Substitutions in a minibinder against Phycisphaerae TsaE

The starting design is an 83-residue minibinder that lays three strands and part of a helix against the tRNA threonylcarbamoyladenosine biosynthesis protein TsaE from Phycisphaerae.

Target sequence: MTLQIISQSLAETLSLGRRIGELARPGQVMALNGPLGAGKTQLVRGIAAGAGVADVSLVSSPTYVLLNIYEKSQHIAAAKTVYHLDAYRIASADQFAAAGFEELIEQDGLVVLEWAARVPELLPADVLTITGEVTGPQSRDWLLTAQGEHSQQLLMQLMSA

Starting design: MYRVEIKPLKRGRIAVWFINEEGRVVMAAGYPIRLSEEEREALAEEALEIFEKGYDYPPEEAYARMDELVERLKEARKRRGLR

Backbone model:
């Protein structure tokens, strides 16, 4: 199941991320692909806002960070923690896979993996794959591909809202 | 301050996480070795020295030193009859 969404601004990319974060069920895994500058980290900031993360200003893509944990708000009942993984600067795919993230990440949070193409073996069968493409100075083309029941339900909700 | 957390994983493995002052994981590895809590604490202290000495280390060099450390630990445990 596939959906294309055109974003013509940072605000639209943040709004898309917010809708995804609001709709994603606890345990949703999202794979983010695309070149540097595609807006993946801005989309994650939107997802964190929609998920009810306590402080979205902490969302970043700093050099040499493998995992950021954006804690859910304790004041929002449906809030979800966001586990933001970035495989851009890994030493090897095998070492990243061995690092225990799959086992140690809480099952009730959202998982967002940037540069997922570098570690395809870590992706579950139920995954929302989000691929960004730069189409202009402020425009982006977001291709969303859902595999598995929960990811497909999320994508159907995005289409009907 | 930087720290290392060593966490047991399923199937007789461990995770080694190097965490910066902001609480973010900046380096991580996994090894097929079973360790007691005391052994994990000792390993964490040695791993921290590896990562702290090389703040600007290329990740490959720090990981290579970690691999050597764990291999020496495996050999020492084997000589004591441990798994």
């Amino acid at each position: 199941m596939t959906l294309q969404i055109i974003s013509q601004s940072l605000a639209e990319t943040l709004s898309l991320g917010r809708r995804i974060g609001e709709l994603a069920r606890p345990g949703q895994v999202m794979a983010l692909n695309g070149p540097l500058g595609a807006g993946k980290t801005q989309l994650v900031r939107g997802i964190a806002a929609g998920a009810g993360v306590a402080d979205v200003s902490l969302v970043s893509s700093p050099t040499y960070v493998l995992l950021n944990i954006y804690e859910k708000s304790q004041h929002i009942a449906a809030a979800k923690t966001v586990y933001h993984l970035d495989a851009y600067r890994i030493a090897s795919a095998d070492q990243f896979a061995a690092a225990g993230f799959e086992e140690l990440i809480e099952q009730d949070g959202l998982v967002v993996l940037e540069w997922a193409a570098r570690v395809p073996e870590l992706l579950p069968a139920d995954v929302l794959t989000i691929t960004g493409e730069v189409t202009g100075p402020q425009s982006r083309d977001w291709l969303l591909t859902a595999q598995g029941e929960h990811s497909q339900q999320l994508l159907m909700q995005l289409m009907s809202a | 301050m930087y720290r290392v957390e060593i966490k047991p994983l399923k199937r007789g493995r461990i995770a080694v996480w190097f965490i910066n002052e902001e609480g973010r994981v900046v380096m991580a590895a996994g090894y097929p070795i079973r360790l007691s809590e005391e052994e994990r604490e000792a390993l964490a202290e040695e791993a921290l020295e590896i990562f702290e000495k090389g703040y600007d280390y290329p990740p490959e060099e720090a990981y290579a030193r970690m691999d050597e450390l764990v291999e020496r630990l495996k050999e020492a445990r084997k000589r004591r009859g441990l798994r």

On the binder's third strand, V25 pairs backbone to backbone with target L66 and L67, while R24 hydrogen bonds to target L58 and S60. Binder K7, L9, W17 and A28 cover a largely hydrophobic surface that includes target L67, G100, F101 and L104. Binder K10 and R13 hold target E103 through a backbone hydrogen bond and a salt bridge, respectively, and binder Y63 rests on target A91. All structures and changes in binding described here are computed, not measured.

The first mutant, K7Q/P8L, alters the binder's first strand, where K7 lies against target L104 and P8 just grazes it. The pair is predicted to be unfavorable for binding, and the starting sequence remains the working design. The mutant cannot be placed reliably on the target. Either the lost lysine contact or a change in strand shape without proline could be responsible.

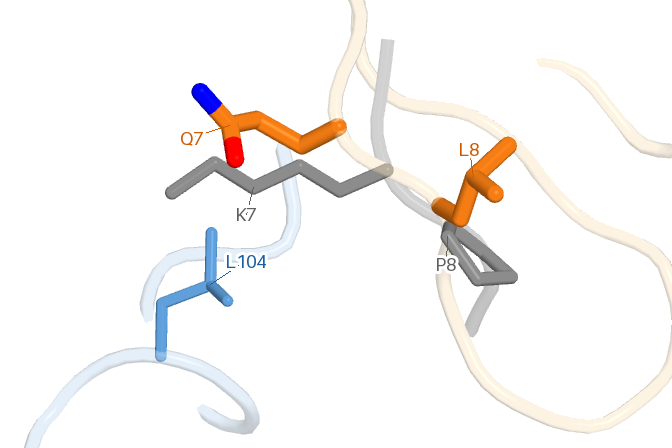
K7Q/P8L beside target L104, with old side chains in gray, new ones in orange and target residues in blue. These views use one predicted model apiece and draw its polar contacts as dashes; only those that persist from model to model count as bonds in the text.

A29L/Y63F changes a third-strand alanine that contacts target Q95 and the second-helix tyrosine that contacts target A91. In this binder, the pair greatly reduces predicted binding and is dropped. No dependable complex emerges. Leucine may crowd the target helix around Q95, although the missing tyrosine hydroxyl could also matter.

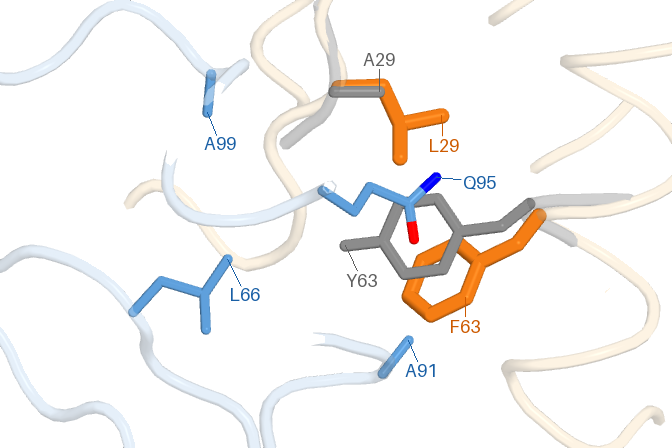
A29L/Y63F laid onto the earlier design's pose, with target L66, A91, Q95 and A99.

A15S replaces a second-strand alanine that only brushes target A99, G100 and L104. For this variant, the predicted affinity improves, and it becomes the working design. Binder S15 hydrogen bonds to the backbone of target A99, while binder W17 gives up its own bond to that residue. The likely advantage is that a small hydroxyl-bearing side chain satisfies the target backbone while adding very little bulk.

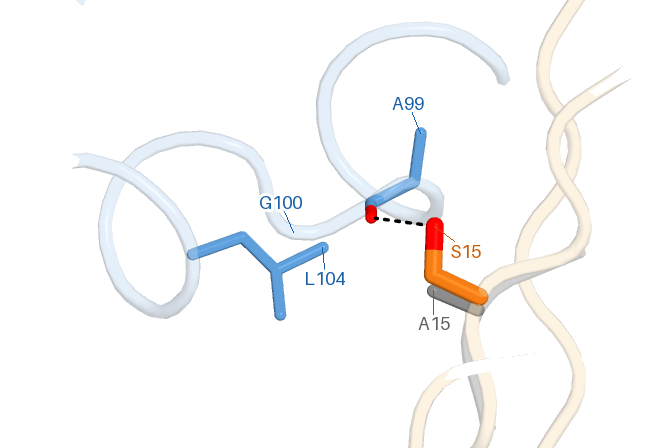
A15S with target A99, G100 and L104.

G54Y/L73Y places a tyrosine in each binder helix, at positions with no consistent contact with the target. The computed effect on binding is favorable, and both substitutions join the working design. Neither tyrosine makes a lasting contact, so the interface does not explain the gain. Replacing a helical glycine might steady the fold, but the two contributions cannot be separated.

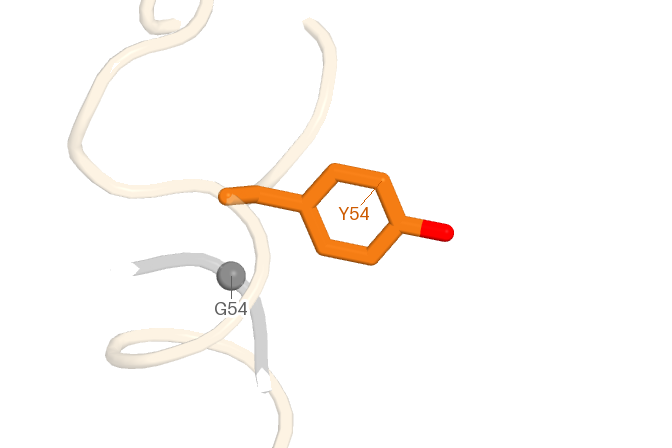
G54Y, with no target residue near enough to be drawn.

A28M enlarges a third-strand residue that touches target F101 and hydrogen bonds through its backbone to target Q95. In this binder, it sharply reduces modelled binding and is not kept. Methionine meets target L66 and A99 instead, and binder K7 and L9 both lose target L104. New polar links, from binder K10 to target E106 and from binder R13 to target A98, evidently do not compensate. The longer side chain probably shifts the sheet on the hydrophobic surface.

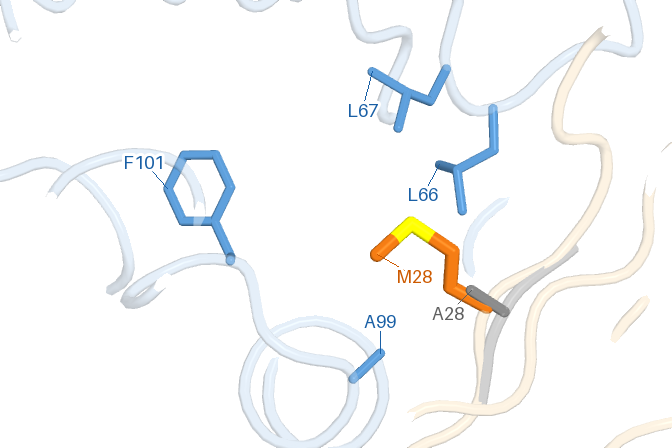
A28M with target L66, L67, A99 and F101.

L9F puts an aromatic ring in place of the first-strand leucine that nestles against target G100, E103 and L104. For this variant, the expected affinity declines steeply, so leucine stays. The mutant has no well-defined position on the target, suggesting that a larger, rigid ring fits poorly where the branched leucine sits.

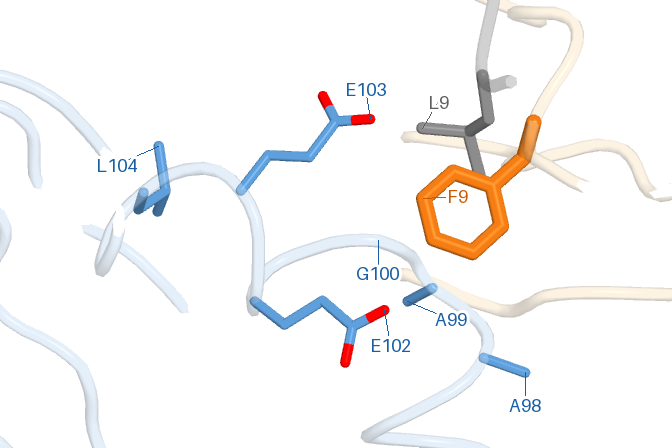
L9F with target residues including G100, E103 and L104.

S15W/P59Q replaces the serine bonded to target A99 and a second-helix proline that skims target R89, I90 and A91. The prediction is strongly unfavorable, and the working design is unchanged. No reliable binding mode is found. Tryptophan removes the hydroxyl and probably overfills the space beside the target backbone, though the proline substitution may contribute.

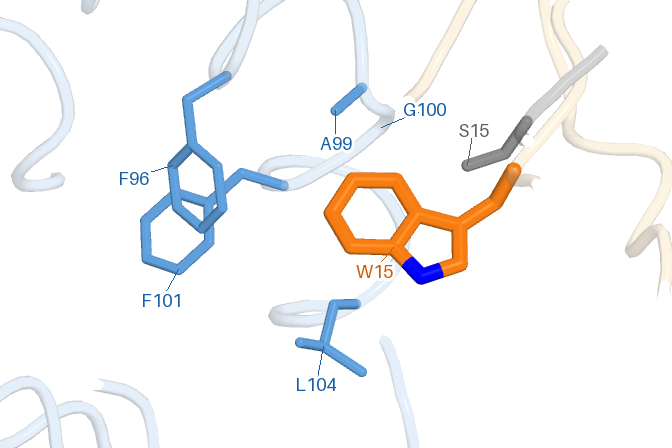
S15W with target F96, A99, G100, F101 and L104.

K7E/R24L removes two positive charges from the binder. K7 contacts target L104, while R24 hydrogen bonds to target S60 and the L58 backbone and lies along target V65 and N68. In this binder, the pair greatly reduces computed binding and is discarded. E7 still reaches target L104 and L24 still meets target V65 and N68, but the arginine's hydrogen bonds are gone and binder L9 loses target G100. The lost polar bonds are a plausible cause, as is a new negative charge near acidic target E103.

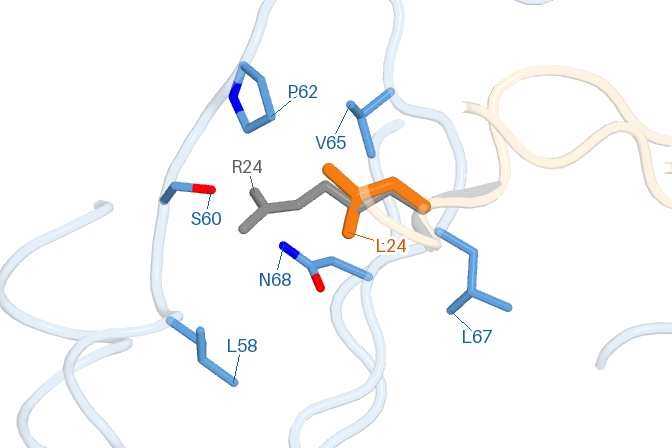
R24L with target residues including L58, S60, V65 and N68.

L9K returns to the binder leucine that contacts target G100, E103 and L104. For this variant, the predicted affinity falls sharply, and leucine is again retained. The complex is too uncertain for contacts to be assigned. Although lysine could in principle pair with target E103, the position appears to need a well-fitted nonpolar side chain more than a complementary charge.

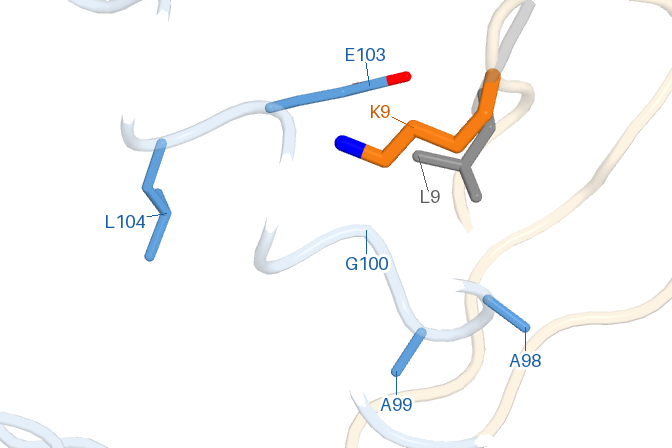
L9K with target A98, A99, G100, E103 and L104.

A28G/G30Q alters the binder's third strand, where A28 contacts target Q95 and F101, and G30 lightly touches target A98 and A99. The modelled effect is unfavorable, and neither substitution is kept. The binder moves to a different site, with G28 and Q30 pairing with the backbone of target T2, Q4 and I6. Q30 also contacts target I5 and bonds to the backbone of target L158 and M159. Losing the methyl group against F101, or adding bulk at position 30, may disfavor the original arrangement.

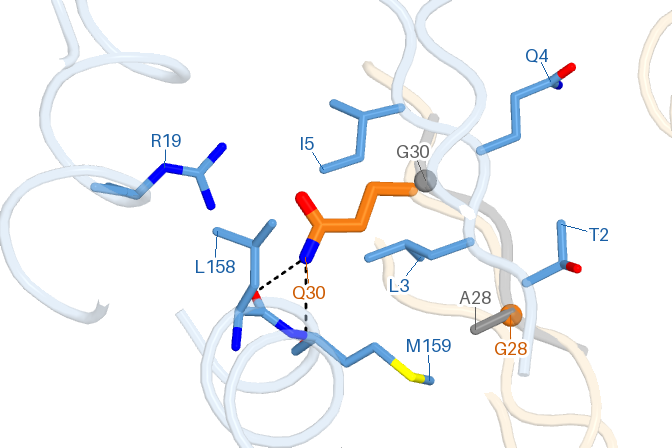
A28G/G30Q with the old binder laid onto the new pose, near target residues including T2, Q4, I5, L158 and M159.

R13K/P59K changes the arginine that forms a salt bridge with target E103 and the proline at the edge of the target's R89 to A91 loop. In this binder, the pair severely reduces predicted binding and is set aside. K13 keeps the salt bridge and K59 still grazes target R89, so the contacts explain little. Lysine may be repelled by R89, or the binder helix may depend on proline's rigidity.

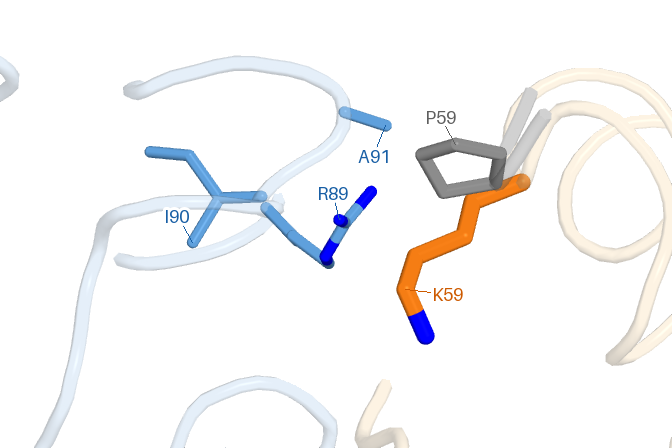
P59K with target R89, I90 and A91.

W17L/V25P replaces the second-strand tryptophan that spans target L67, I69, F101 and L104, along with the valine paired with target L66 and L67. For this variant, the computed affinity declines greatly, and the working design stands. No trustworthy placement results. Either substitution could account for this, since leucine covers less surface than tryptophan and proline lacks the backbone NH used in strand pairing.

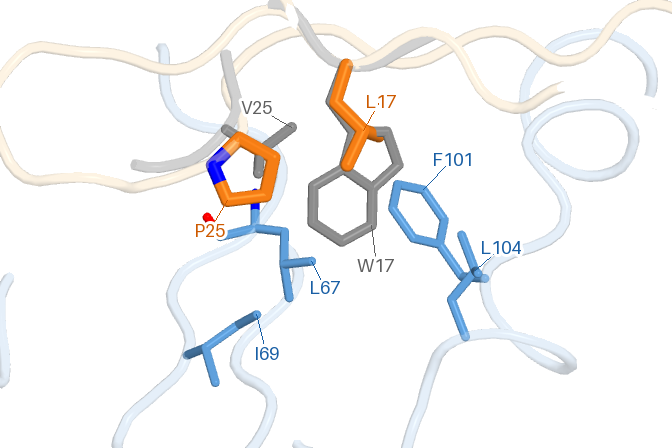
W17L/V25P laid onto the earlier design's pose, with target L67, I69, F101 and L104.

R24Q/A42R changes the arginine that reaches target L58, S60, V65 and N68, and a first-helix alanine with no regular target contact. The pair is predicted to be favorable and enters the working design. Q24 loses the bond to the target L58 backbone but keeps the bond to target S60 and the contacts with V65 and N68, while R42 does not engage the target. A shorter, neutral side chain that can still hydrogen bond, as leucine cannot, appears sufficient here. The gain cannot be assigned to either substitution alone.

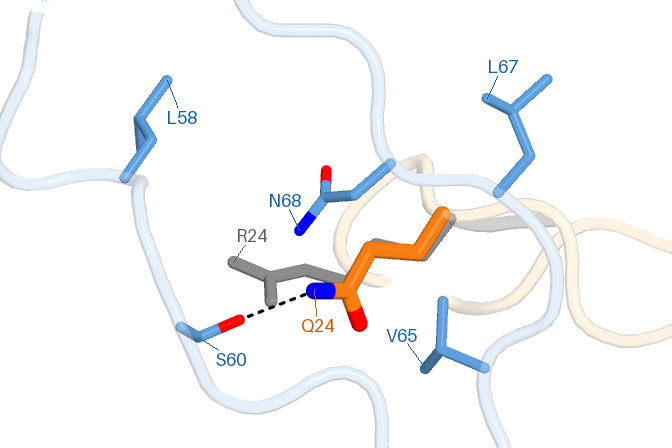
R24Q with target L58, S60, V65, L67 and N68.

A62I enlarges a second-helix alanine that makes no persistent contact with the target. In this binder, it reduces expected binding and is not adopted. Isoleucine also stays clear of the target, but two nearby contacts of the working design disappear: the backbone hydrogen bond from binder Y57 to target R89, and the contact of binder P59 with that arginine. The bulkier, beta-branched residue may displace this corner of the binder.

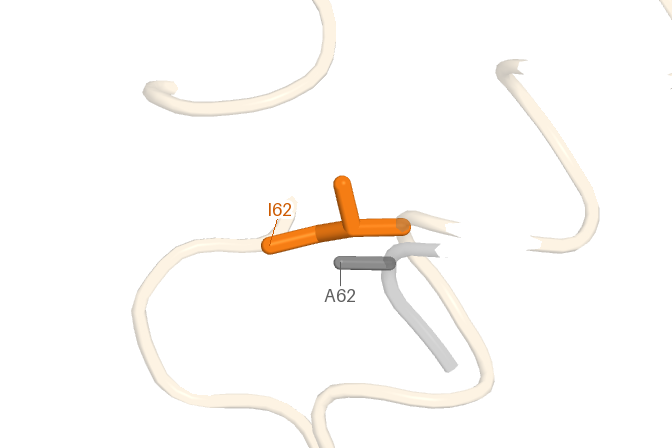
A62I, with no target residue near enough to be drawn.

Y55M/Y63E replaces a loop tyrosine that brushes target R89 and the helical tyrosine that now lies against target A91 and Q95. For this variant, the modelled affinity drops steeply, and both tyrosines stay. M55 makes no stable target contact, E63 only grazes target Q95, and binder Y57 and P59 lose their hold on target R89. Glutamate probably cannot replace the broad face of the aromatic ring, although the loop substitution may share responsibility.

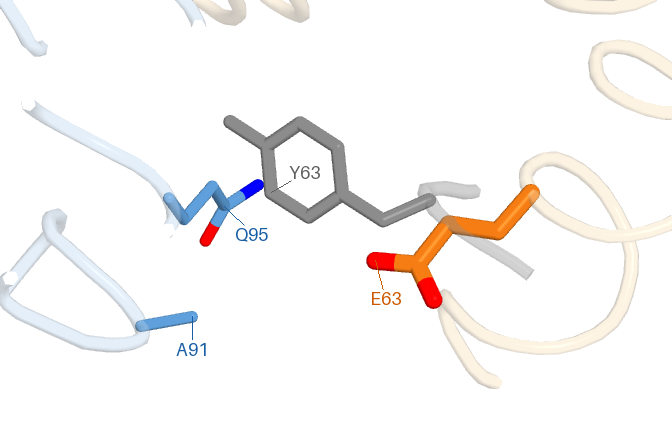
Y63E with target A91 and Q95.

S15I/V25I puts isoleucine in place of the serine bonded to target A99 and the strand-pairing valine whose side chain meets target L67. The predicted effect is highly unfavorable, and the mutant is dropped. Its position on the target is unresolved. Isoleucine at 15, like tryptophan, adds bulk and removes the hydroxyl, which makes it a likely cause, but crowding at 25 is not excluded.

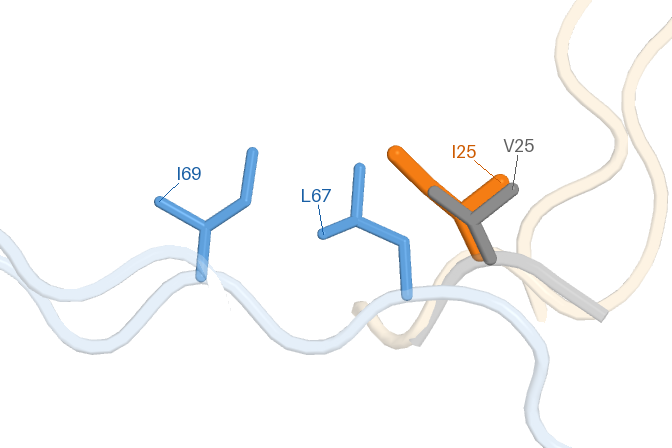
V25I with target L67 and I69.

L9I/A29V changes the leucine against target G100, E103 and L104, and an alanine now in only light contact with target Q95 and A99. In this binder, the pair reduces computed binding and is not carried forward. I9 keeps target E103 and L104 but loses G100, and V29 merely skims target A99. Binder V26 gains a contact with target V65, while binder Y57 and P59 lose theirs with target R89. Branching close to the backbone at either position may alter how the sheet sits.

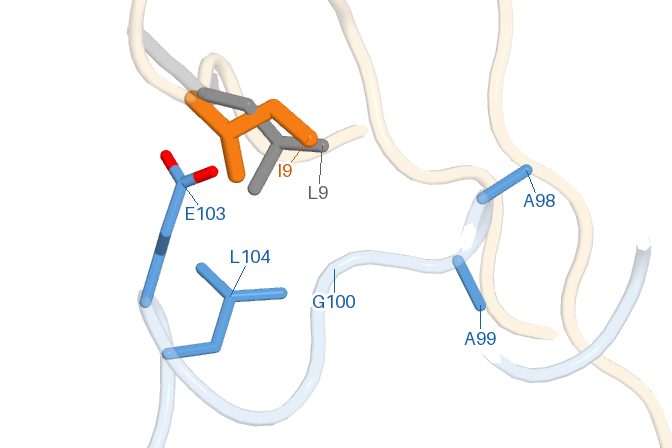
L9I with target A98, A99, G100, E103 and L104.

The best design overall is A15S/R24Q/A42R/G54Y/L73Y. It is predicted to bind far better than the starting design, and its interface is modelled with confidence.

Final design: MYRVEIKPLKRGRISVWFINEEGQVVMAAGYPIRLSEEERERLAEEALEIFEKYYDYPPEEAYARMDELVERYKEARKRRGLR

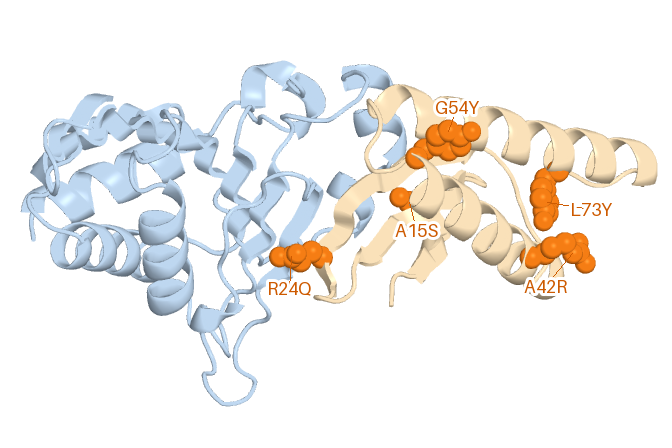
The whole final complex, with the target in pale blue, the binder in pale orange and side chains that differ from the start as orange spheres.

The predictions favor a binder that pairs a strand with target L66 and L67 and closely covers the hydrophobic surface around target F101 and L104. Here that means valine at binder position 25, tryptophan at 17, leucine at 9 and alanine at 28. Single substitutions support the choices at 9 and 28, whereas 17 and 25 are tested only in pairs.

Around this core, the predictions favor serine at binder position 15 for the target A99 backbone, the only gain traced to one substitution. They also favor a hydrogen-bonding side chain such as glutamine at 24 for target S60, and tyrosine at 63 against target A91 and Q95. The best design keeps binder K7 on target L104, binder K10 and R13 on target E103, and binder Y57 and P59 on target R89. Helix positions outside the interface can also move predicted binding in either direction.

The binder substitutions to avoid are an aromatic or positively charged residue at 9, a long side chain at 28 and branched bulk at 62. On the less direct evidence of paired substitutions, the predictions also disfavor large residues at 15, added bulk at 29, a nonpolar residue at 24, proline in the pairing strand, replacement of P59 and an acidic residue at 63.